# Tuning a minibinder against a winged helix-turn-helix regulator

Our target is a winged helix-turn-helix transcriptional regulator from Micrococcales, or possibly one domain of it.

Here is the target sequence: MRKAVAKTIDSCTLEVAMAVLGGIWKLTILKHLLAETRRFGELGRLMPNITPRMLSRQLRELEEDGIVVRKVYHQVPPKVEYSVSGFARTLAPLVSDIERWGESYRTEFAAEPETGPGADPETGPAADPRTTLGTAPPAPGTAAEPAPETSKESKADKID

And here is our starting binder, 65 residues long: SNTVQELLRLLAEYLGQDIGDALGYVYEYLGDDDDDDITDDDIIYAIMKIYEMYRELRRQLRRRQ

Folding the sequences together gives this model.
């Protein structure tokens, strides 16, 4: 269990649930993994708006919190699959209900058609509407949104 | 950058996997130190290390035949 979850363990149980499942990515990841065991690349294609770095982070957090199981097949080439844990299978009705509620919210409060060109409302400007492969300008680097390099001094100087 | 994308494609081809899975291996190697300054050089280094690890593993498995 992550430290962020452990800090809530004695709080309201709704706060515990949000510490484990909160954010905009984890429930969608769970939706896809509840349907089928998946590889990293497939999840990325199912979720084209998440960066590969963020997807890796979300999966690691879900694994650490006991929600996702990462299975590595030791072979060449290696195969890595993600699935829901036995405990996390109890989330299937919750994920379904949250998705249904989100649809109701969109229907009640969205002025435009829900299925047409309004499919990406937060990307009105073209600033970051895509996966990170070659379109987002977060860093000229590749695939990932960079994270701050702070927890460790930065290699103290790579002049070596 | 083009160098990173080309090396990722070569890694994916070497592993017999798609480029998305190769990206998964790269970010698993780099870890989650909360560094937002992952550079192209860091990614290139990770690609080379992953390639070296699997090349060595393939050599070991071939000798067991």
């Amino acid at each position: 269990m992550r430290k962020a979850v452990a800090k809530t363990i004695d709080s309201c149980t709704l706060e515990v649930a949000m510490a484990v499942l909160g954010g905009i990515w984890k429930l969608t990841i769970l939706k896809h993994l509840l349907a089928e065991t998946r590889r990293f690349g497939e999840l990325g294609r199912l979720m084209p708006n998440i960066t590969p770095r963020m997807l890796s982070r979300q999966l690691r957090e879900l694994e650490e919190d006991g929600i996702v199981v990462r299975k590595v097949y030791h072979q060449v080439p290696p195969k890595v699959e993600y699935s829901v844990s036995g405990f996390a299978r109890t989330l299937a009705p919750l994920v379904s209900d949250i998705e249904r509620w989100g649809e109701s919210y969109r229907t009640e409060f969205a002025a435009e058609p829900e299925t047409g060109p309004g499919a990406d409302p937060e990307t009105g400007p073209a600033a970051d509407p895509r996966t990170t492969l070659g379109t987002a300008p977060p860093a000229p680097g590749t695939a990932a949104e960079p994270a701050p390099e702070t927890s460790k001094e930065s290699k103290a100087d790579k002049i070596d | 950058s083009n160098t990173v994308q080309e090396l990722l494609r070569l890694l994916a081809e070497y592993l017999g996997q798609d480029i998305g899975d190769a990206l998964g291996y790269v970010y698993e190697y780099l870890g989650d130190d909360d560094d937002d300054d992952i550079t192209d050089d860091d990614i290139i280094y990770a690609i080379m290390k992953i390639y070296e690890m699997y090349r060595e593993l393939r050599r070991q498995l071939r000798r067991r035949q």

The target's site has two parts. One is a largely helical surface bearing Arg39, Gly41, Arg45, Pro52, Arg53, Arg57 and Arg60. The other is the wing, where strands carrying Arg70 and Val80 flank a loop from His74 to Pro78.

Every structure and binding outcome here is computed rather than measured. Each trial changes the running best, at first our starting binder, and is compared with it.

## Trial 1: L15M/Y25M

We begin with L15M/Y25M, which is predicted to hurt binding. The binder's Leu15, in helix 1, only brushes the target's Pro77 and Pro78. Its Tyr25, in helix 2, lies against the target's Pro78 and Val80 and hydrogen-bonds to the Pro78 backbone. The variant cannot be placed reliably on the target. Methionine has neither ring nor hydroxyl, so I suspect position 25, though the changes come together. We keep the starting binder.

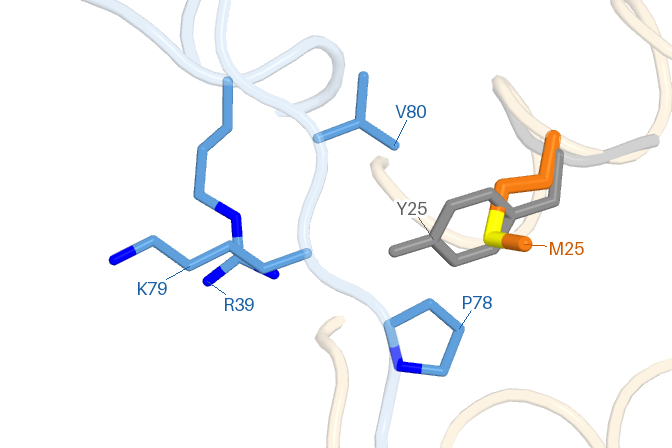
Y25M near the target's Arg39, Pro78 and Val80, with the old side chain gray, the new one orange and target residues blue. Each close-up shows one of several predicted models, with close polar atoms joined by dashes; the text goes by what most predictions agree on, which may be fewer bonds.

## Trial 2: G20D/E28T/R58K

Where G20D/E28T/R58K is made, the predicted affinity climbs. In binder helix 2, Gly20 has no side chain to offer, whereas Asp20 forms a salt bridge with the target's Arg45. Thr28 gives up the bridge from Glu28 to the target's Arg70, and Lys58, like the arginine before it, rests against the target's Val76.

The binder also shifts, pairing its Tyr25 with the target's His74 and its Asp36 with the target's Arg57. The new acid is an appealing explanation, but it isn't tested alone. All three changes go forward.

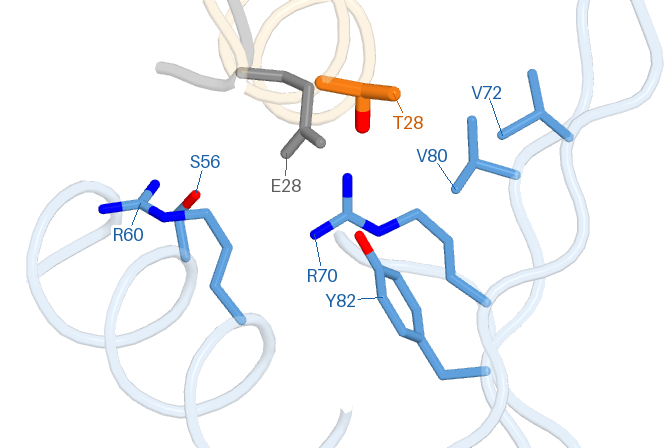
E28T with the target's Arg70, Val72, Val80 and Tyr82.

## Trial 3: N2A/Y54F

Next comes N2A/Y54F, and the modelled hold on the target is far looser. The binder's Asn2 has no lasting contact. Its Tyr54, in helix 3, nestles against the target's Gln75, Val76 and Pro78 and hydrogen-bonds to the Gln75 backbone. Phenylalanine cannot make that bond, which may matter in this arrangement, although we can't rule out N2A. No dependable complex emerges, and we drop both.

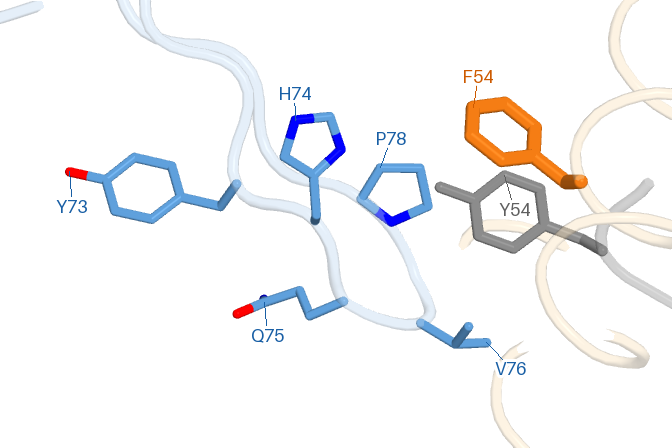
Y54F beside the target's Gln75, Val76 and Pro78.

## Trial 4: L61V

We modify the binder through L61V, and its predicted affinity falls. Leu61, in binder helix 3, just reaches the target's Val76, and the shorter valine makes no lasting contact. Elsewhere, the binder's Asp32 loses touch with the target's Arg60. Reach may matter here, or valine may suit the helix less well. Leucine stays.

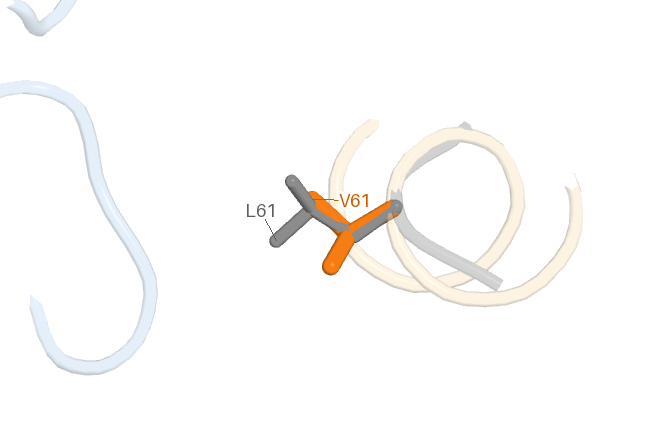
L61V, with the old binder laid onto the new pose and no target residue near enough to draw.

## Trial 5: L8V/L15M/Y54F

Now consider L8V/L15M/Y54F, probably far looser than the running best according to the prediction. The binder's Leu8 has no steady partner on the target, its Leu15 leans on the target's Pro78, and its Tyr54 again loses the hydroxyl that reaches the Gln75 backbone. The variant finds no convincing placement. Y54F is shared with trial 3, which is suggestive without isolating it. Nothing is kept.

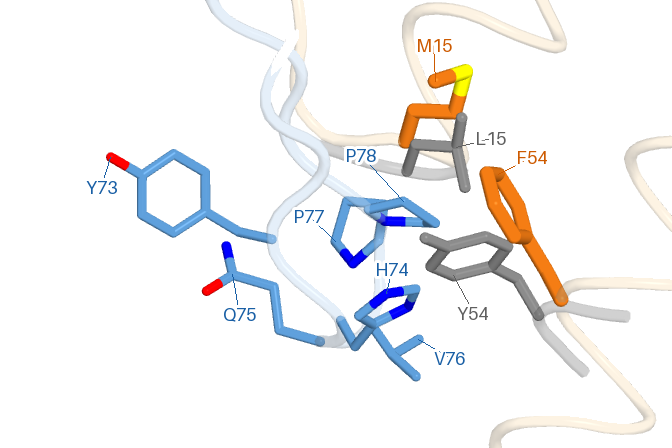
Y54F and L15M around the target's wing loop, including Gln75, Val76, Pro77 and Pro78.

## Trial 6: Y25H/D36E

The Y25H/D36E variant is predicted to associate far less readily than the running best. The binder's Tyr25 spans the target's His74, Pro78 and Val80, hydrogen-bonding to the histidine, while its loop residue Asp36 pairs with the target's Arg57. Histidine offers a smaller, more polar ring, and glutamate moves the charge outward. Either could spoil the fit, but the modelled complex is too uncertain to tell. We discard both.

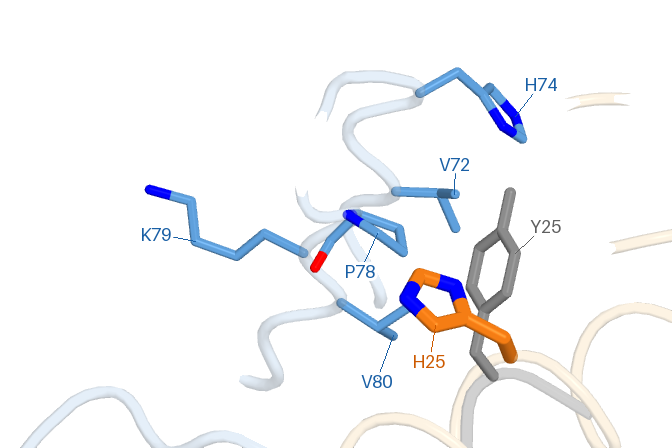
Y25H, laid onto the earlier design's pose, with the target's His74, Pro78 and Val80.

## Trial 7: Q17K/Y25W/D36S

Q17K/Y25W/D36S seems, in the prediction, to hurt binding badly. Gln17, in a binder loop, touches the target's Pro78 and hydrogen-bonds to its backbone. Lysine brings positive charge toward an already basic site, tryptophan needs more room than Tyr25, and serine cannot keep the salt bridge to the target's Arg57. With no trustworthy structure, all remain suspects, and none is retained.

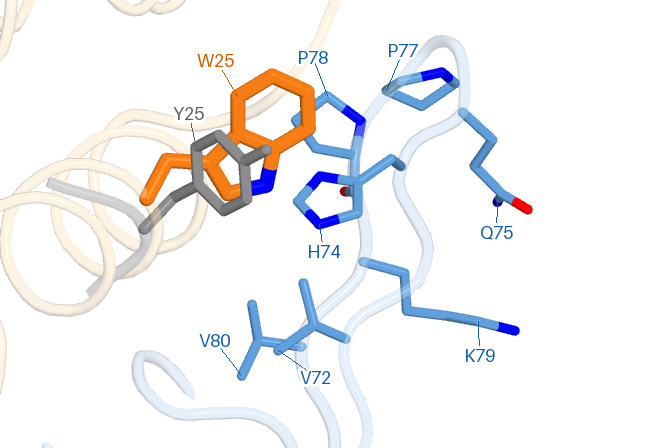
Y25W, laid onto the earlier design's pose, among the target's His74, Pro78 and Val80.

## Trial 8: L15M/Q17I

With L15M/Q17I, the computed affinity climbs. The binder's Met15 and Ile17 both sit against the target's Pro78, as their predecessors did, though isoleucine gives up the backbone hydrogen bond. Nonpolar side chains plausibly suit that proline ring.

The binder resettles. Its Asp18 gains a bridge to the target's Arg39, Asp32 replaces Asp36 as partner to the target's Arg57, and its Leu57 meets the target's His74 as Tyr25 loses its bond there. We keep both changes. Notice that L15M also appears in two losing trials, so its company matters.

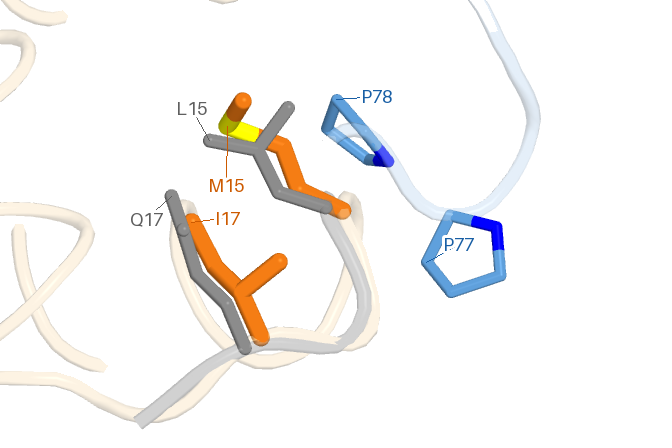
L15M and Q17I by the target's Pro77 and Pro78, with the old binder laid onto the new pose.

## Trial 9: D21I

The change is D21I, and the predicted grip is far looser. Asp21, in binder helix 2, lies along the target's Arg39, forms a salt bridge with it and hydrogen-bonds to the backbone of the target's Gly41. Isoleucine can make neither polar interaction, and the variant has no reliable bound position. Since this change comes alone, it is good evidence that the aspartate is an anchor. We leave it in place.

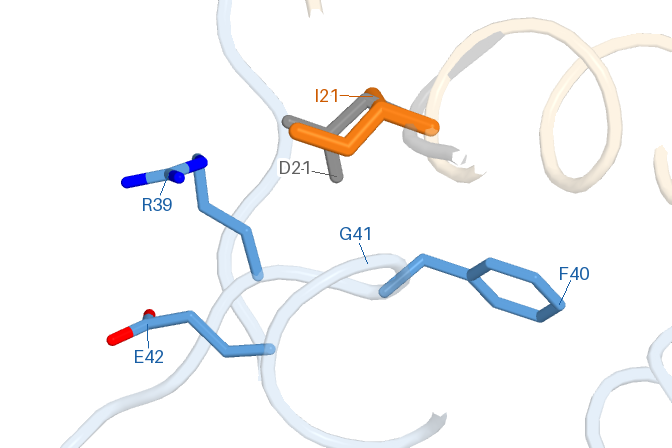
D21I, laid onto the earlier design's pose, next to the target's Arg39 and Gly41.

## Trial 10: I17L/Y25F/D37P

Through I17L/Y25F/D37P, the binder's expected affinity falls sharply. Its Ile17 touches the target's Pro78, its Tyr25 covers Pro78 and Val80, and its loop residue Asp37 has no regular partner. Leucine and phenylalanine look conservative, and Tyr25 shows no hydrogen bond to lose at this stage, yet no credible complex appears. The contacts don't explain it, and we keep none of the three.

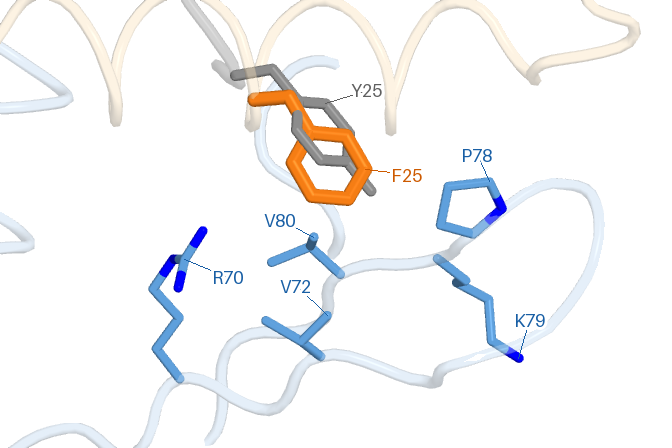
Y25F with the target's Arg70, Pro78 and Val80.

## Trial 11: N2L/Q5N

N2L/Q5N is predicted to be looser than the running best. In binder helix 1, Asn2 and Gln5 graze Asp160 and Ile159, respectively, at the tip of the target's tail. Their replacements make no lasting contact, and the binder moves. Such faint touches hardly account for the loss; asparagine's poorer fit in a helix might contribute. Both are set aside.

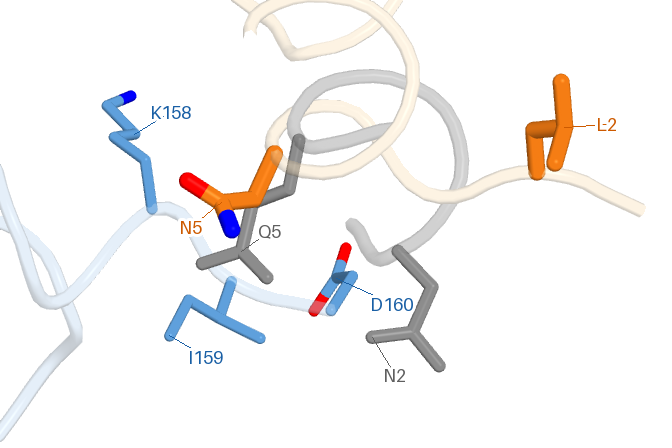
Q5N and N2L near the target's Lys158, Ile159 and Asp160.

## Trial 12: Q60R

The Q60R variant is expected to bind about as readily as the running best. Neither glutamine nor arginine at this spot in binder helix 3 stays in contact with the target. The binder shifts, but the added charge presumably sits too far from the interface to matter. We stay with glutamine.

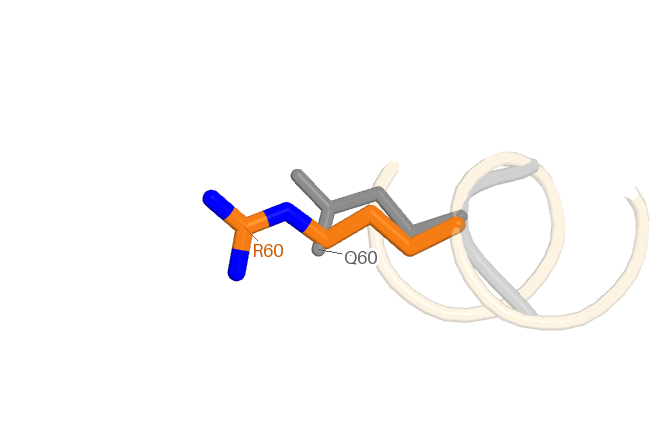
Q60R, with the old binder laid onto the new pose and no target residue within drawing range.

## Trial 13: D34S

D34S seems to help binding in the model. Asp34, in the binder's acidic loop, has no steady target contact. With serine there, the binder shifts and the backbone at position 34 hydrogen-bonds to the target's Arg53. Perhaps removing a charge from a crowded run of aspartates lets the loop settle more favorably. The change is isolated, so it earns the credit, and we carry it forward.

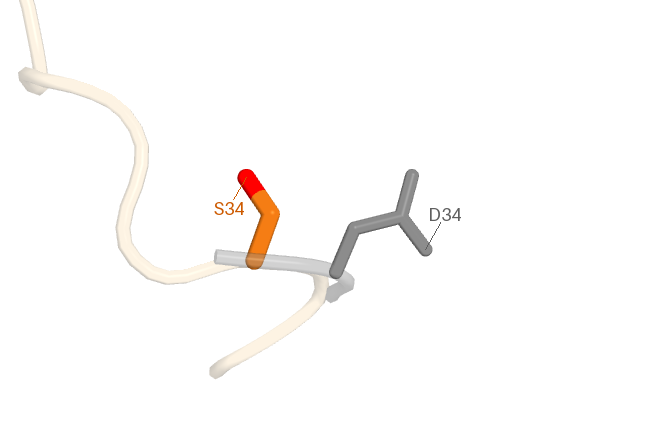
D34S, with no target residue close enough to be drawn.

## Trial 14: K58Q/L61M

Where K58Q/L61M is made, predicted affinity drops steeply. In binder helix 3, Gln58 skims the target's Val76 just as Lys58 does. Leu61 rests on the target's Gln75, whereas Met61 rests on Val76, and the binder moves. That modest exchange doesn't explain so large a loss. Neither change survives.

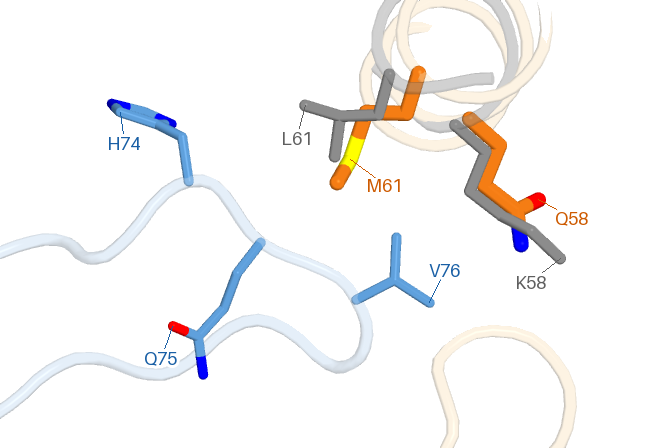
L61M and K58Q alongside the target's His74, Gln75 and Val76.

## Trial 15: Y27R/G31F

For Y27R/G31F, the computed hold is much looser. Tyr27, in binder helix 2, lies across the target's Pro52 and Arg53, and the binder's loop residue Gly31 lightly touches the target's Arg60. Arginine at 27 would put like charges together, while phenylalanine adds bulk where the loop may need to turn. Either could explain why the variant can't be placed with confidence. We drop the pair.

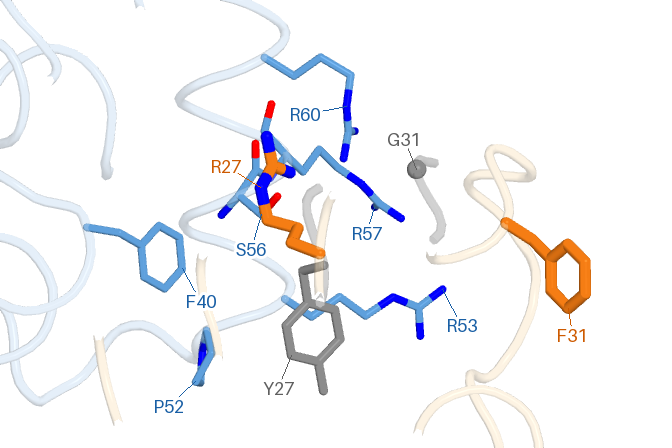
Y27R and G31F, laid onto the earlier design's pose, facing the target's Pro52, Arg53 and Arg60.

## Trial 16: G16M/D20Q

When we introduce G16M/D20Q, the modelled affinity falls a long way. The binder's Gly16 sits in a loop at the edge of the target's Pro77. Its Asp20 lies against the target's Gly41 and bridges to Arg45. Neutral glutamine cannot form that salt bridge, and methionine may constrain the loop. No reliable complex results, which fits a role for Asp20 without proving one. Neither change is kept.

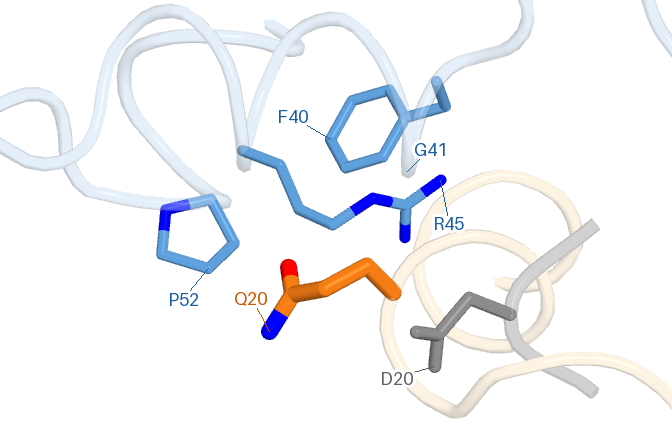
D20Q near the target's Phe40, Gly41, Arg45 and Pro52.

## Trial 17: Q5K/D37P

Q5K/D37P is predicted to be tighter than the running best. Binder position 5 makes no steady contact before or after, and Pro37 brushes the target's Arg53 much as Asp37 does. The gains lie nearby, where the backbones of the binder's Asp32 and Ser34 now hydrogen-bond to the target's Arg60 and Arg57, respectively. Proline may steady the loop, although lysine could contribute, and D37P is also part of the loss in trial 10. We keep both.

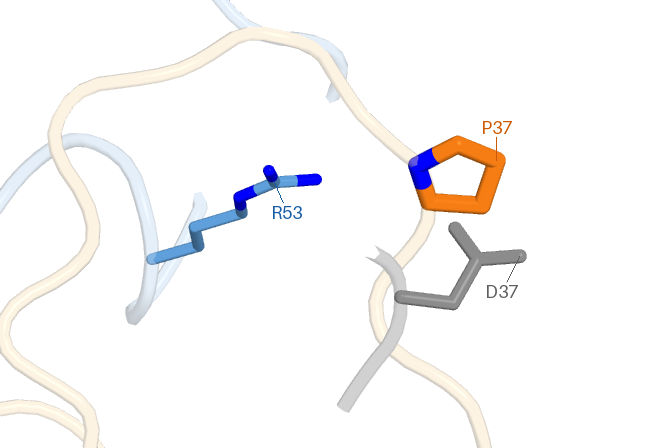
D37P beside the target's Arg53.

## Trial 18: Y54F

The Y54F variant is predicted to associate about as readily as the running best. By now the binder's Tyr54 touches the target's Pro78 without a hydrogen bond to Gln75, and phenylalanine touches both Pro78 and Val76. So the ring seems sufficient here. The losses in trials 3 and 5 may reflect the earlier arrangement or the accompanying changes. Tyrosine stays.

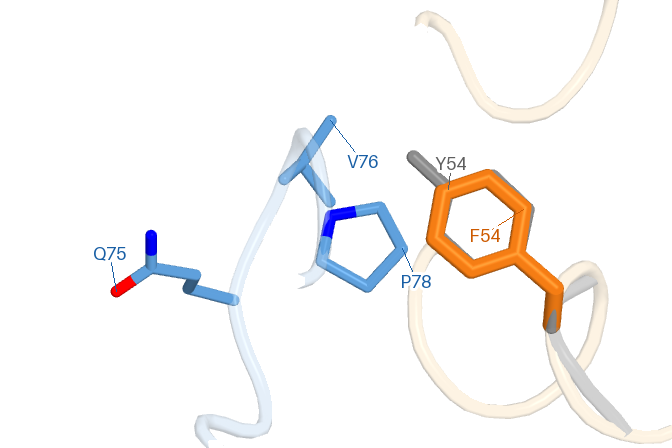
Y54F with the target's Gln75, Val76 and Pro78, the old binder laid onto the new pose.

## What this target wants from a binder

The best design overall comes from trial 17 and carries Q5K/L15M/Q17I/G20D/E28T/D34S/D37P/R58K. It is predicted to bind far better than the start, with a confidently modelled interface.

Here is its sequence: SNTVKELLRLLAEYMGIDIDDALGYVYTYLGDDSDDPITDDDIIYAIMKIYEMYRELKRQLRRRQ

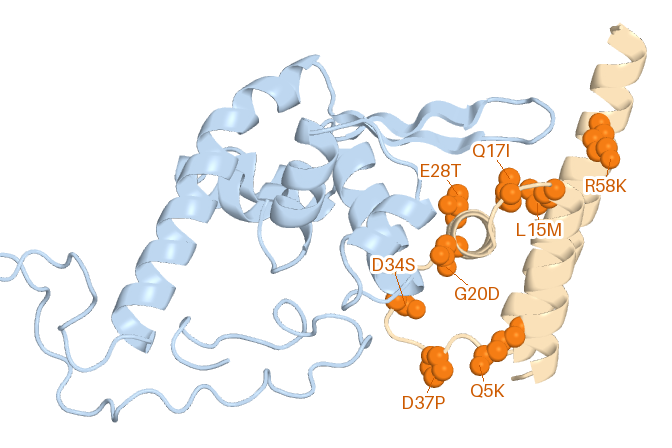
The whole final complex, with the target pale blue, the binder pale orange and the side chains that differ from the start as orange spheres.

On the target's helical surface, the predictions favor acids. The binder's Asp18, Asp20 and Asp21 engage the target's Arg39 and Arg45, with the clearest evidence for Asp21. The binder's Leu23 and Tyr27 supply nonpolar cover for the target's Pro52.

Against the target's Arg53, Arg57 and Arg60, they favor an acidic loop that also offers its backbone. The binder's Asp32, Asp33 and Asp35 make the salt bridges, while serine does better than aspartate at 34 and proline is accommodated at 37.

At the wing, they favor nonpolar and aromatic side chains. The binder's Met15, Ile17, Tyr25 and Tyr54 surround the target's Pro78, and its Leu57 and Leu61 meet the target's His74 and Gln75. Either tyrosine or phenylalanine serves at 54 in the final design.

Finally, the predictions argue against making binder position 21 hydrophobic or shortening Leu61. They also advise caution over neutralizing Asp20, putting positive charge at 27, enlarging Gly16 or Gly31, and replacing Tyr25, though those changes are only ever tried alongside others.